The starting design was a nanobody modelled against a largely helical, hydrophobic patch on a phosphoribosyltransferase from Caldicellulosiruptor. All structures and binding outcomes described here were predicted by computer, not measured.

Target sequence: MEKLIEFFFPPRCAFCGRLGKSPCDDCKKNIRFISGNTCQKCGIPIGDTALPFYPSCLRENFAFERVFPVFYYEGVIRRGVHLFKYRGFYQNAITFSRLMAKKILEANINADIITFVPISLDRYLQRGFNHSFLLAKNIGKILKIPTVDLLARVGFTKPFYNLSRQERQREIKGKIKLKKGYENIIKGKKIILVDDIFTTGATTNECSKVLLENGAKCVFVSVLAITKLAR

Starting nanobody: ELQLVESGGGLVQAGGSLTVSCAASGFTLSNNGMGWSRQAPGKERELVAAIKPSGATKYADTVKGRFTISRDNAKNTLYLQMNSLKPEDTAMYYCAKVTLVFGLPNFYWGQGTQVTVSG

Predicted starting complex, target first:
């Protein structure tokens, strides 16, 4: 099966779209993995501080346990995400999910369920599907953890690009709910919540609150990339 | 509206030949990646032959030199010529159209045609 699938869909670099391995040698020179001693909340390197986390991350009072980013959202990573979300390069999910799954394995996280951030109706009409679902499904296959579509987005939200951190939190509040019939399935469960990019954390925090309020034991956040914003 | 209908299966003696056909409707066969798969009882389905719109072909190692995939664009029909058949070739043979599901590679399958090779 794999050899014949590659016959029709030859491998492409997730970061530039060129035929061949992913990442290609040129893109590999410009990729920087997040590694080393990282904040126990947001997953960004913390340097030589005495604390295991940024104080700003504690002040945010995030409901999720921890974020596990692979990259900073910059440079060739931004290009790869753009190809994935807007140019139909859905094969990028294979490379991205392998890297995200590796990060989860390295953290020794034992989770029961993988879920993902729900897409808004307007984004679905624009893009045709939910990119976080693609990532979550492939991560679930690699880790052998079931992927379940637990969350729904209700009502309208304004686009976040012009909103402050606090405005984003207000805009998403109350607009995520648990889908009917899953209350017993998530009770006492450790959940990995998947998204592509972590910026302020407003959406992932709201998703995590909904899961925890409905009985989940804890929520870990897996993202491909995180912005270099002040924490 | 999209359909793949296989035919031409049957019983054949080892060392013999058989051609199976796949009539396609609802799309232009020559504009699509197409293939043949097979499934023997108790085994996983395997792809045996594939053809690109360009005409480029690929075969599983187990059938190379014995099987030939081809198409008749005027009839919108895919063929698999099977020569030097072995009992191990006994399987349900499925026609496949290459497609994308949520942007990932997948196949749309026909109902299959049974090929039985007696030793």
């Amino acid at each position: 099966m794999e050899k014949l699938i590659e016959f029709f869909f030859p491998p492409r670099c997730a970061f530039c779209g060129r035929l061949g391995k992913s990442p290609c040698d040129d893109c590999k020179k410009n990729i920087r993995f997040i590694s080393g001693n990282t904040c126990q909340k947001c997953g960004i390197p913390i340097g030589d501080t005495a604390l295991p986390f940024y104080p700003s991350c504690l002040r945010e009072n995030f409901a999720f346990e921890r974020v596990f980013p692979v990259f900073y959202y910059e440079g060739v990573i931004r290009r790869g995400v753009h190809l994935f979300k807007y140019r139909g390069f859905y094969q990028n999910a294979i490379t991205f999910s392998r890297l995200m799954a590796k990060k989860i394995l390295e953290a020794n996280i034992n989770a029961d369920i993988i879920t993902f951030v729900p897409i808004s109706l307007d984004r679905y009409l624009q893009r045709g599907f939910n990119h976080s679902f693609l990532l979550a499904k492939n991560i679930g296959k690699i880790l052998k953890i079931p992927t379940v579509d637990l969350l729904a987005r209700v009502g309208f939200t304004k686009p976040f690009y012009n909103l402050s951190r606090q405005e984003r939190q207000r805009e998403i509040k109350g607009k995520i709910k648990l889908k009917k019939g899953y209350e017993n399935i998530i009770k006492g469960k450790k959940i990995i919540l998947v998204d592509d990019i972590f910026t302020t954390g407003a959406t992932t925090n709201e998703c995590s609150k909904v899961l925890l309020e409905n009985g989940a034991k804890c929520v870990f956040v897996s993202v491909l990339a995180i912005t270099k914003l002040a924490r | 509206e999209l359909q793949l209908v296989e035919s031409g299966g049957g019983l054949v003696q080892a060392g013999g030949s058989l051609t199976v056909s796949c009539a396609a409707s609802g799309f232009t066969l020559s504009n699509n990646g197409m293939g043949w798969s097979r499934q023997a009882p108790g085994k996983e389905r395997e792809l045996v032959a594939a053809i690109k719109p360009s005409g480029a072909t690929k075969y599983a190692d187990t059938v190379k030199g014995r099987f030939t995939i081809s198409r008749d664009n005027a009839k919108n029909t895919l063929y698999l010529q099977m020569n030097s058949l072995k009992p191990e070739d006994t399987a349900m043979y499925y026609c496949a159209k290459v497609t994308l599901v949520f942007g990932l590679p997948n196949f749309y399958w026909g109902q299959g045609t049974q090929v039985t090779v007696s030793g």

Residues are numbered sequentially along each chain, not by an antibody scheme. The binder gathered mostly around the target's N-terminus. Its framework Leu47 lay against target Met1 and Leu4. In CDR2, Ala50 and Lys52 met target Phe7 and Phe8, Lys52 hydrogen-bonded to the Phe7 backbone, and Lys58 rested on Leu4 and Phe7. In CDR3, Val98, Leu100, Pro105 and Phe107 together covered target Ile5, Phe8 and Phe9, while Phe102 and Leu104 reached Phe133 and Leu134 on another target helix. Each variant was made from the best design so far, called the parent.

Introduced into the binder, K58E/F107W gave a predicted affinity that was essentially conserved. Glu58 kept the lysine's contacts with target Leu4 and Phe7 and formed a salt bridge with Lys3, while the larger Trp107 touched Phe8 as well as Ile5. Target Lys3 also paired with binder Asp61 but came near binder Lys64, a repulsion that may have offset the gains. Neither mutation was kept.

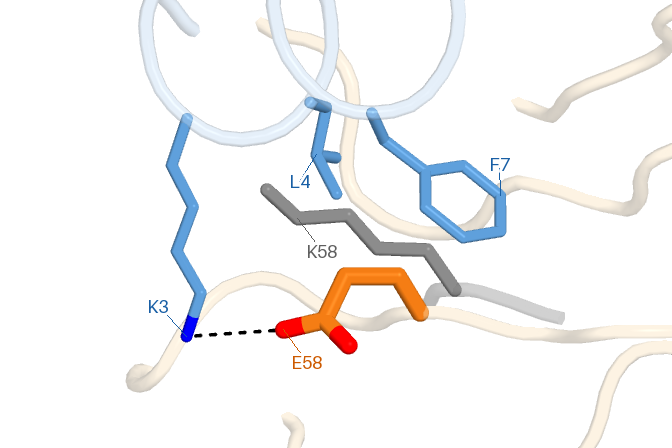
The K58E site, with the old side chain in gray, the new one in orange and target Lys3, Leu4 and Phe7 in blue. Each close-up shows one of several predicted models, with close polar atoms joined by dashes; the description keeps to bonds found in a majority of the models.

Versus the parent, G33F/L104W was predicted to bind about equally well. Gly33 in CDR1 had only grazed target Phe8, and Leu104 had rested on target Leu134. The two new aromatic rings could not be placed reliably, so contacts did not explain the result. The parent stayed.

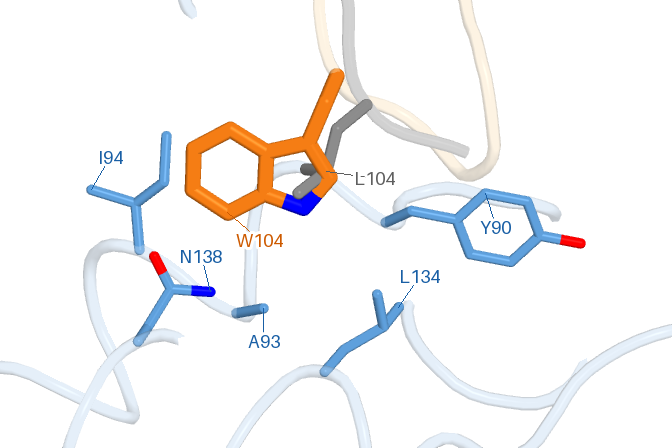
The L104W site with target Tyr90, Ala93, Ile94, Leu134 and Asn138.

As a result of G33I/F102I, predicted affinity toward the target was reduced. The variant put a branched side chain near target Phe8 and removed the binder ring that had met target Phe133. Losing that aromatic pairing may have been costly, but the new geometry was uncertain and neither mutation was tested alone.

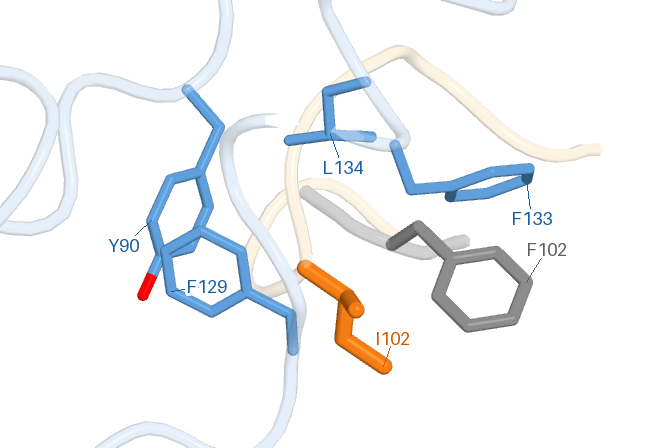
The F102I site with target Tyr90, Phe129, Phe133 and Leu134.

Placed in the binder, M34W/P105M compromised the computed affinity. Met34 in CDR1 had scarcely reached target Phe8, whereas Pro105 had sat against target Ile5 and Phe9. No dependable pose emerged. Proline may have helped hold CDR3 in shape, or tryptophan may have been too large for a position that usually faces the nanobody core.

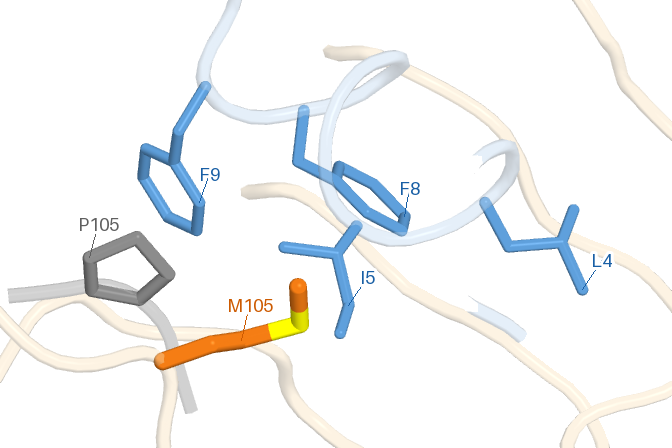
The P105M site with target Leu4, Ile5, Phe8 and Phe9.

Compared with the parent, G33H was predicted to bind better. Where glycine had offered no side chain, histidine packed against target Phe8 and Phe9, suggesting that its flat ring filled an empty space beside them. Elsewhere, binder Ala56 gained contact with target Phe7 and Phe102 with Leu134, while Leu104 left Leu134 and Pro105 left Phe9. This variant became the parent.

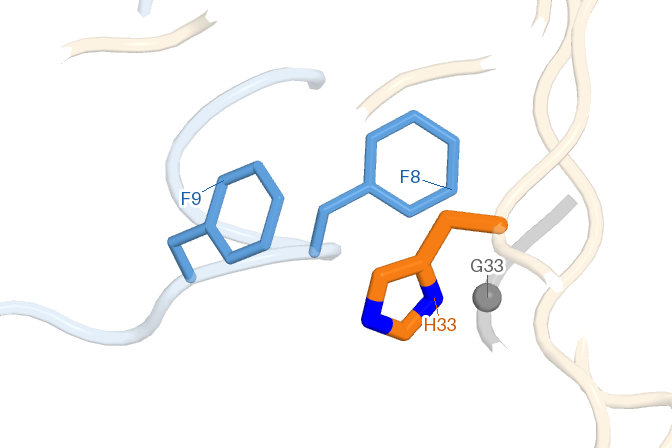
The G33H site with target Phe8 and Phe9.

With I51M, modelled affinity was neither appreciably gained nor lost. This CDR2 residue only brushed target Phe8 as either isoleucine or methionine, so the hydrophobic swap probably changed little that the target could feel. Ile51 was retained.

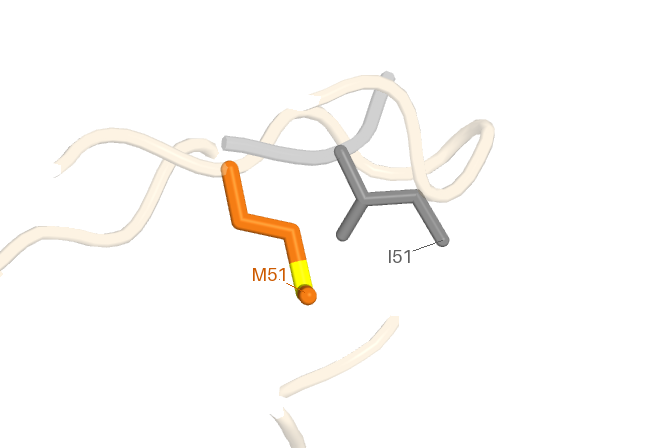
The I51M site, with no target residue near enough to be drawn.

Introduced together, H33G/L100I gave a lower predicted affinity. The variant removed the histidine from target Phe8 and Phe9 and reshaped Leu100, another partner of Phe9. Its pose was unresolved. The decline fitted the earlier benefit of His33, although the share due to isoleucine could not be separated out.

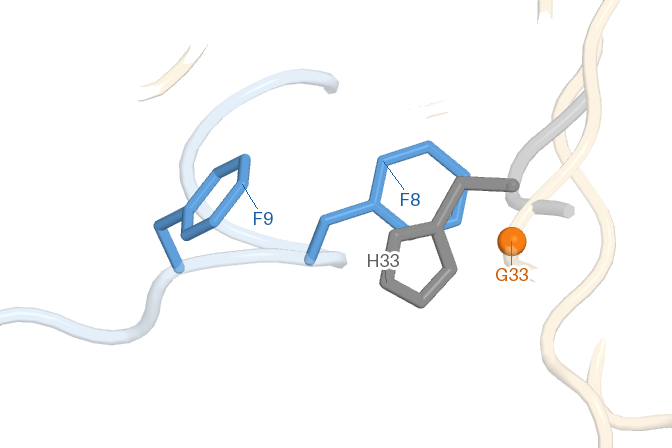
The H33G site with target Phe8 and Phe9.

Against the same parent, H33G/T99S was expected to bind worse. Thr99 in CDR3 had made only glancing contact with target Phe9, and serine merely removed a methyl group. No reliable structure was obtained, but the missing histidine ring again seemed the likelier cause.

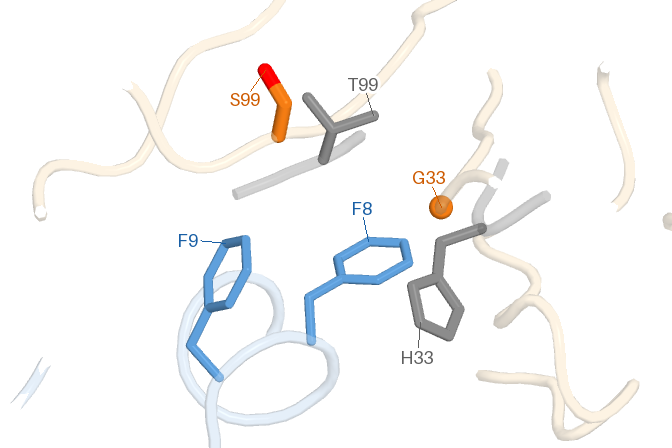
The H33G and T99S sites with target Phe8 and Phe9.

As a result of L100D/G103R, a great deal of predicted affinity was lost. Leu100 had covered target Phe9, and Gly103 had lain at the edge of target Tyr90, Gln91 and Ile94. The variant could not be positioned with confidence. Two new charges beside a mostly nonpolar surface may have been costly to strip of water, and replacing glycine may also have strained the loop.

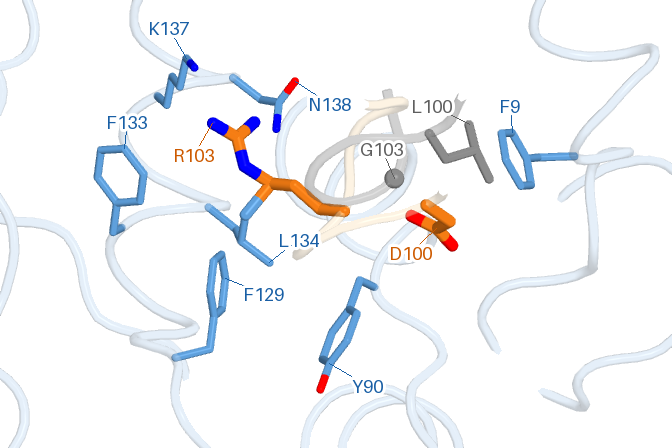
The L100D and G103R sites with target residues including Phe9, Tyr90, Phe133 and Leu134.

Built into the binder, H33Y/A50G weakened the modelled affinity. His33 and Ala50 had shared target Phe8, with the former also touching Phe9 and the latter Phe7. Tyrosine may have been too long for the space, or glycine may have left a gap and loosened CDR2. Without a trustworthy pose, these possibilities remained open.

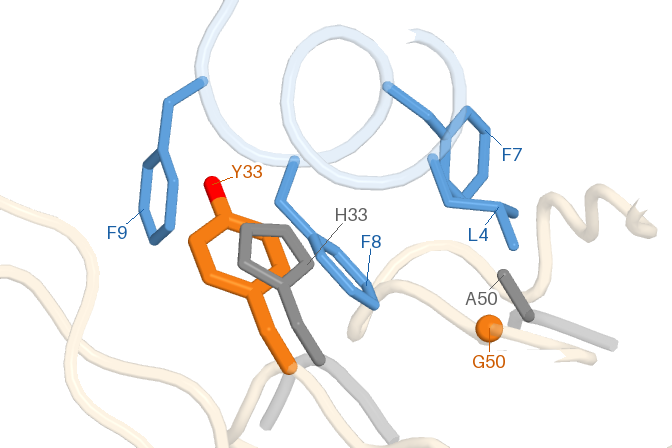
The H33Y and A50G sites with target Leu4, Phe7, Phe8 and Phe9.

Versus the parent, A56I was computed to bind worse. The small Ala56 in CDR2 had rested on target Phe7. A bulkier, branched residue perhaps fitted poorly in this parent's arrangement, though its placement could not be established.

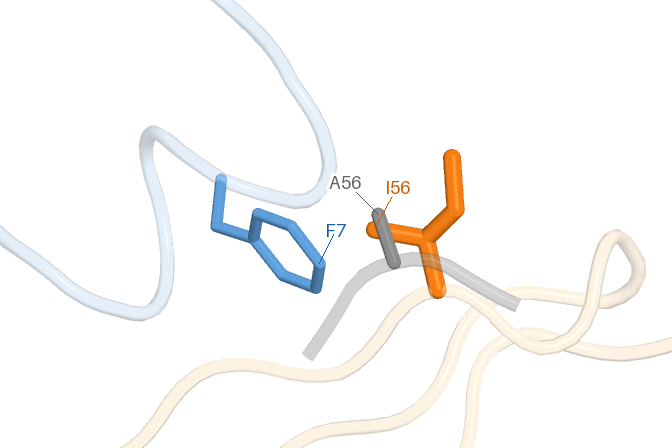
The A56I site with target Phe7.

Through V98W, predicted affinity fell sharply. Val98, at the base of CDR3, had nestled against target Phe8 and Phe9 in the middle of the interface. The variant had no convincing pose, but a plausible reading was that the large indole ring overfilled a space suited to valine.

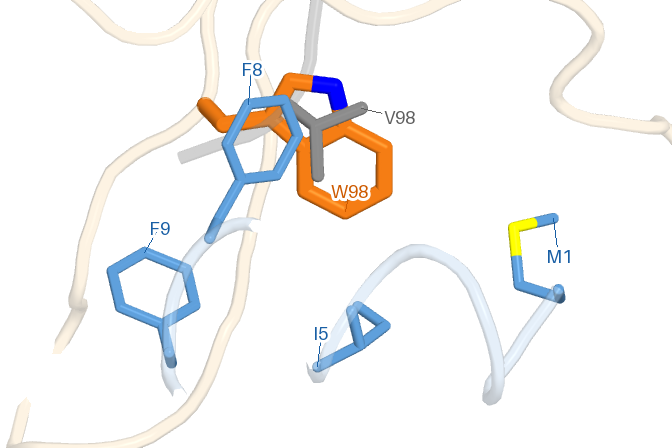
The V98W site with target Met1, Ile5, Phe8 and Phe9.

Introduced into the parent, which still carried only G33H, L104R/F107I gave a greatly improved predicted affinity. Leu104 by then lay on target Ile94, and arginine kept that contact, presumably through its aliphatic stem, despite approaching the like-charged target Lys141. Ile107 held on to target Ile5 and added Glu2.

Other contacts shifted too. Binder Leu47 gained target Lys3, Val98 gained Leu4 and Leu100 gained Tyr90. Meanwhile, binder Lys52 lost its hydrogen bond to target Phe7, Ala56 left Phe7 and Lys58 left Leu4. A smaller residue at 107 may have let the binder settle differently, but neither mutation could be credited alone. Both were carried forward.

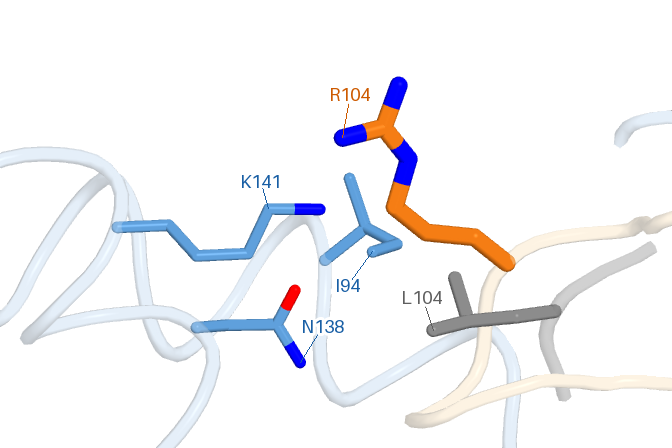
The L104R site with target Ile94, Asn138 and Lys141.

Relative to this new parent, L100R was predicted to bind far worse. Leucine had contacted target Phe9, Tyr90 and Gln91, whereas arginine kept Phe9 and Gln91 but lost Tyr90. This single mutation suggested that the space between the two aromatic rings suited a compact hydrophobic group much better than a charge, in keeping with the earlier variant containing Asp100.

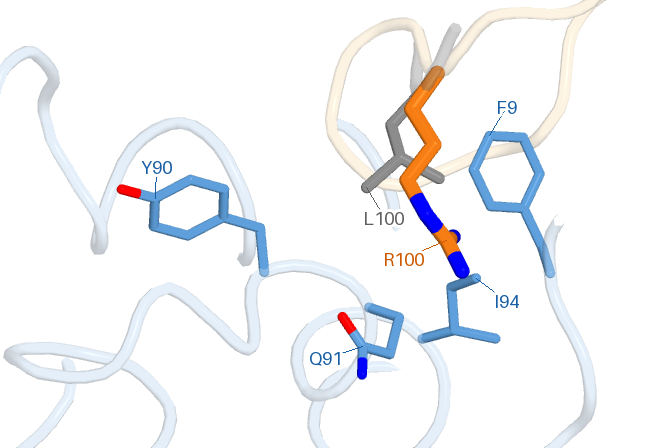
The L100R site with target Phe9, Tyr90, Gln91 and Ile94.

As a result of A56I/I107A, predicted affinity was gained. Ile56 made no stable target contact, where alanine had still skimmed Phe7. Ala107 kept target Ile5 but gave up Glu2, and binder Pro105 gained target Gln91. These contacts did not readily explain the gain. A56I had been unfavorable when Ala56 packed against Phe7, so either the shifted interface now tolerated it or the smaller residue at 107 outweighed its cost. Both mutations were kept.

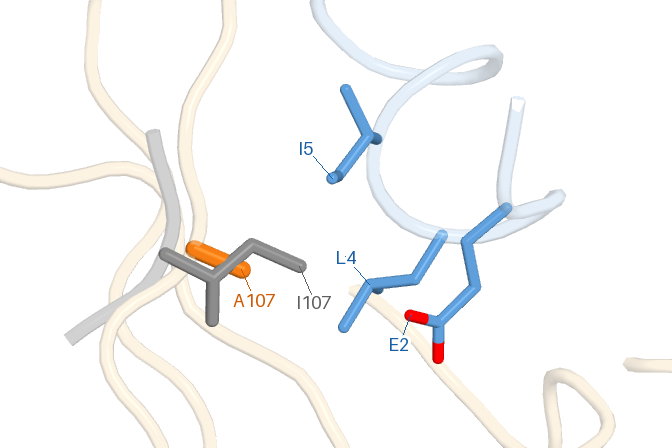
The I107A site with target Glu2, Leu4 and Ile5.

That variant was the best overall. It carried G33H/A56I/L104R/F107A relative to the starting design and was predicted to bind far better than it, with moderate confidence in the modelled interface.

Final nanobody: ELQLVESGGGLVQAGGSLTVSCAASGFTLSNNHMGWSRQAPGKERELVAAIKPSGITKYADTVKGRFTISRDNAKNTLYLQMNSLKPEDTAMYYCAKVTLVFGRPNAYWGQGTQVTVSG

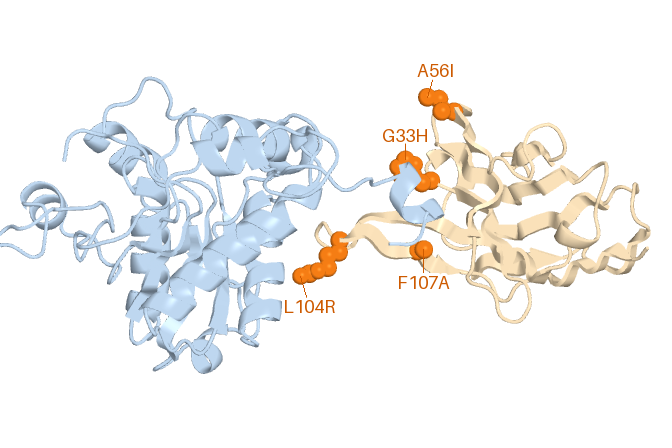
The whole final complex, with the target in pale blue, the binder in pale orange and the side chains that differ from the start as orange spheres.

Overall, the predictions favored a binder that fitted closely around the target's hydrophobic Leu4, Ile5, Phe7, Phe8 and Phe9. On the binder, that meant a modest ring at 33, where histidine gave the only gain traced to a single mutation, compact side chains at Ala50 and Val98, and leucine at 100 to span target Phe9 and Tyr90. Binder Lys52 and Lys58 lay along target Phe7, and Pro105 covered Ile5 and Phe9. Binder Phe102 provided a second foothold on target Phe133 and Lys137, with a backbone hydrogen bond to Asn138. The framework contributed Leu47 and Trp109 on target Leu4 and a hydrogen bond from Ser37 to target Glu2.

The predictions also favored a small aliphatic residue at binder position 107 and accepted arginine at 104, though both lessons came from paired mutations, and the outcome with Ile56 depended on context. They argued most clearly against great bulk at 98, charge at 100 and a return to glycine at 33, and more tentatively against replacing Ala50, Phe102 or Pro105.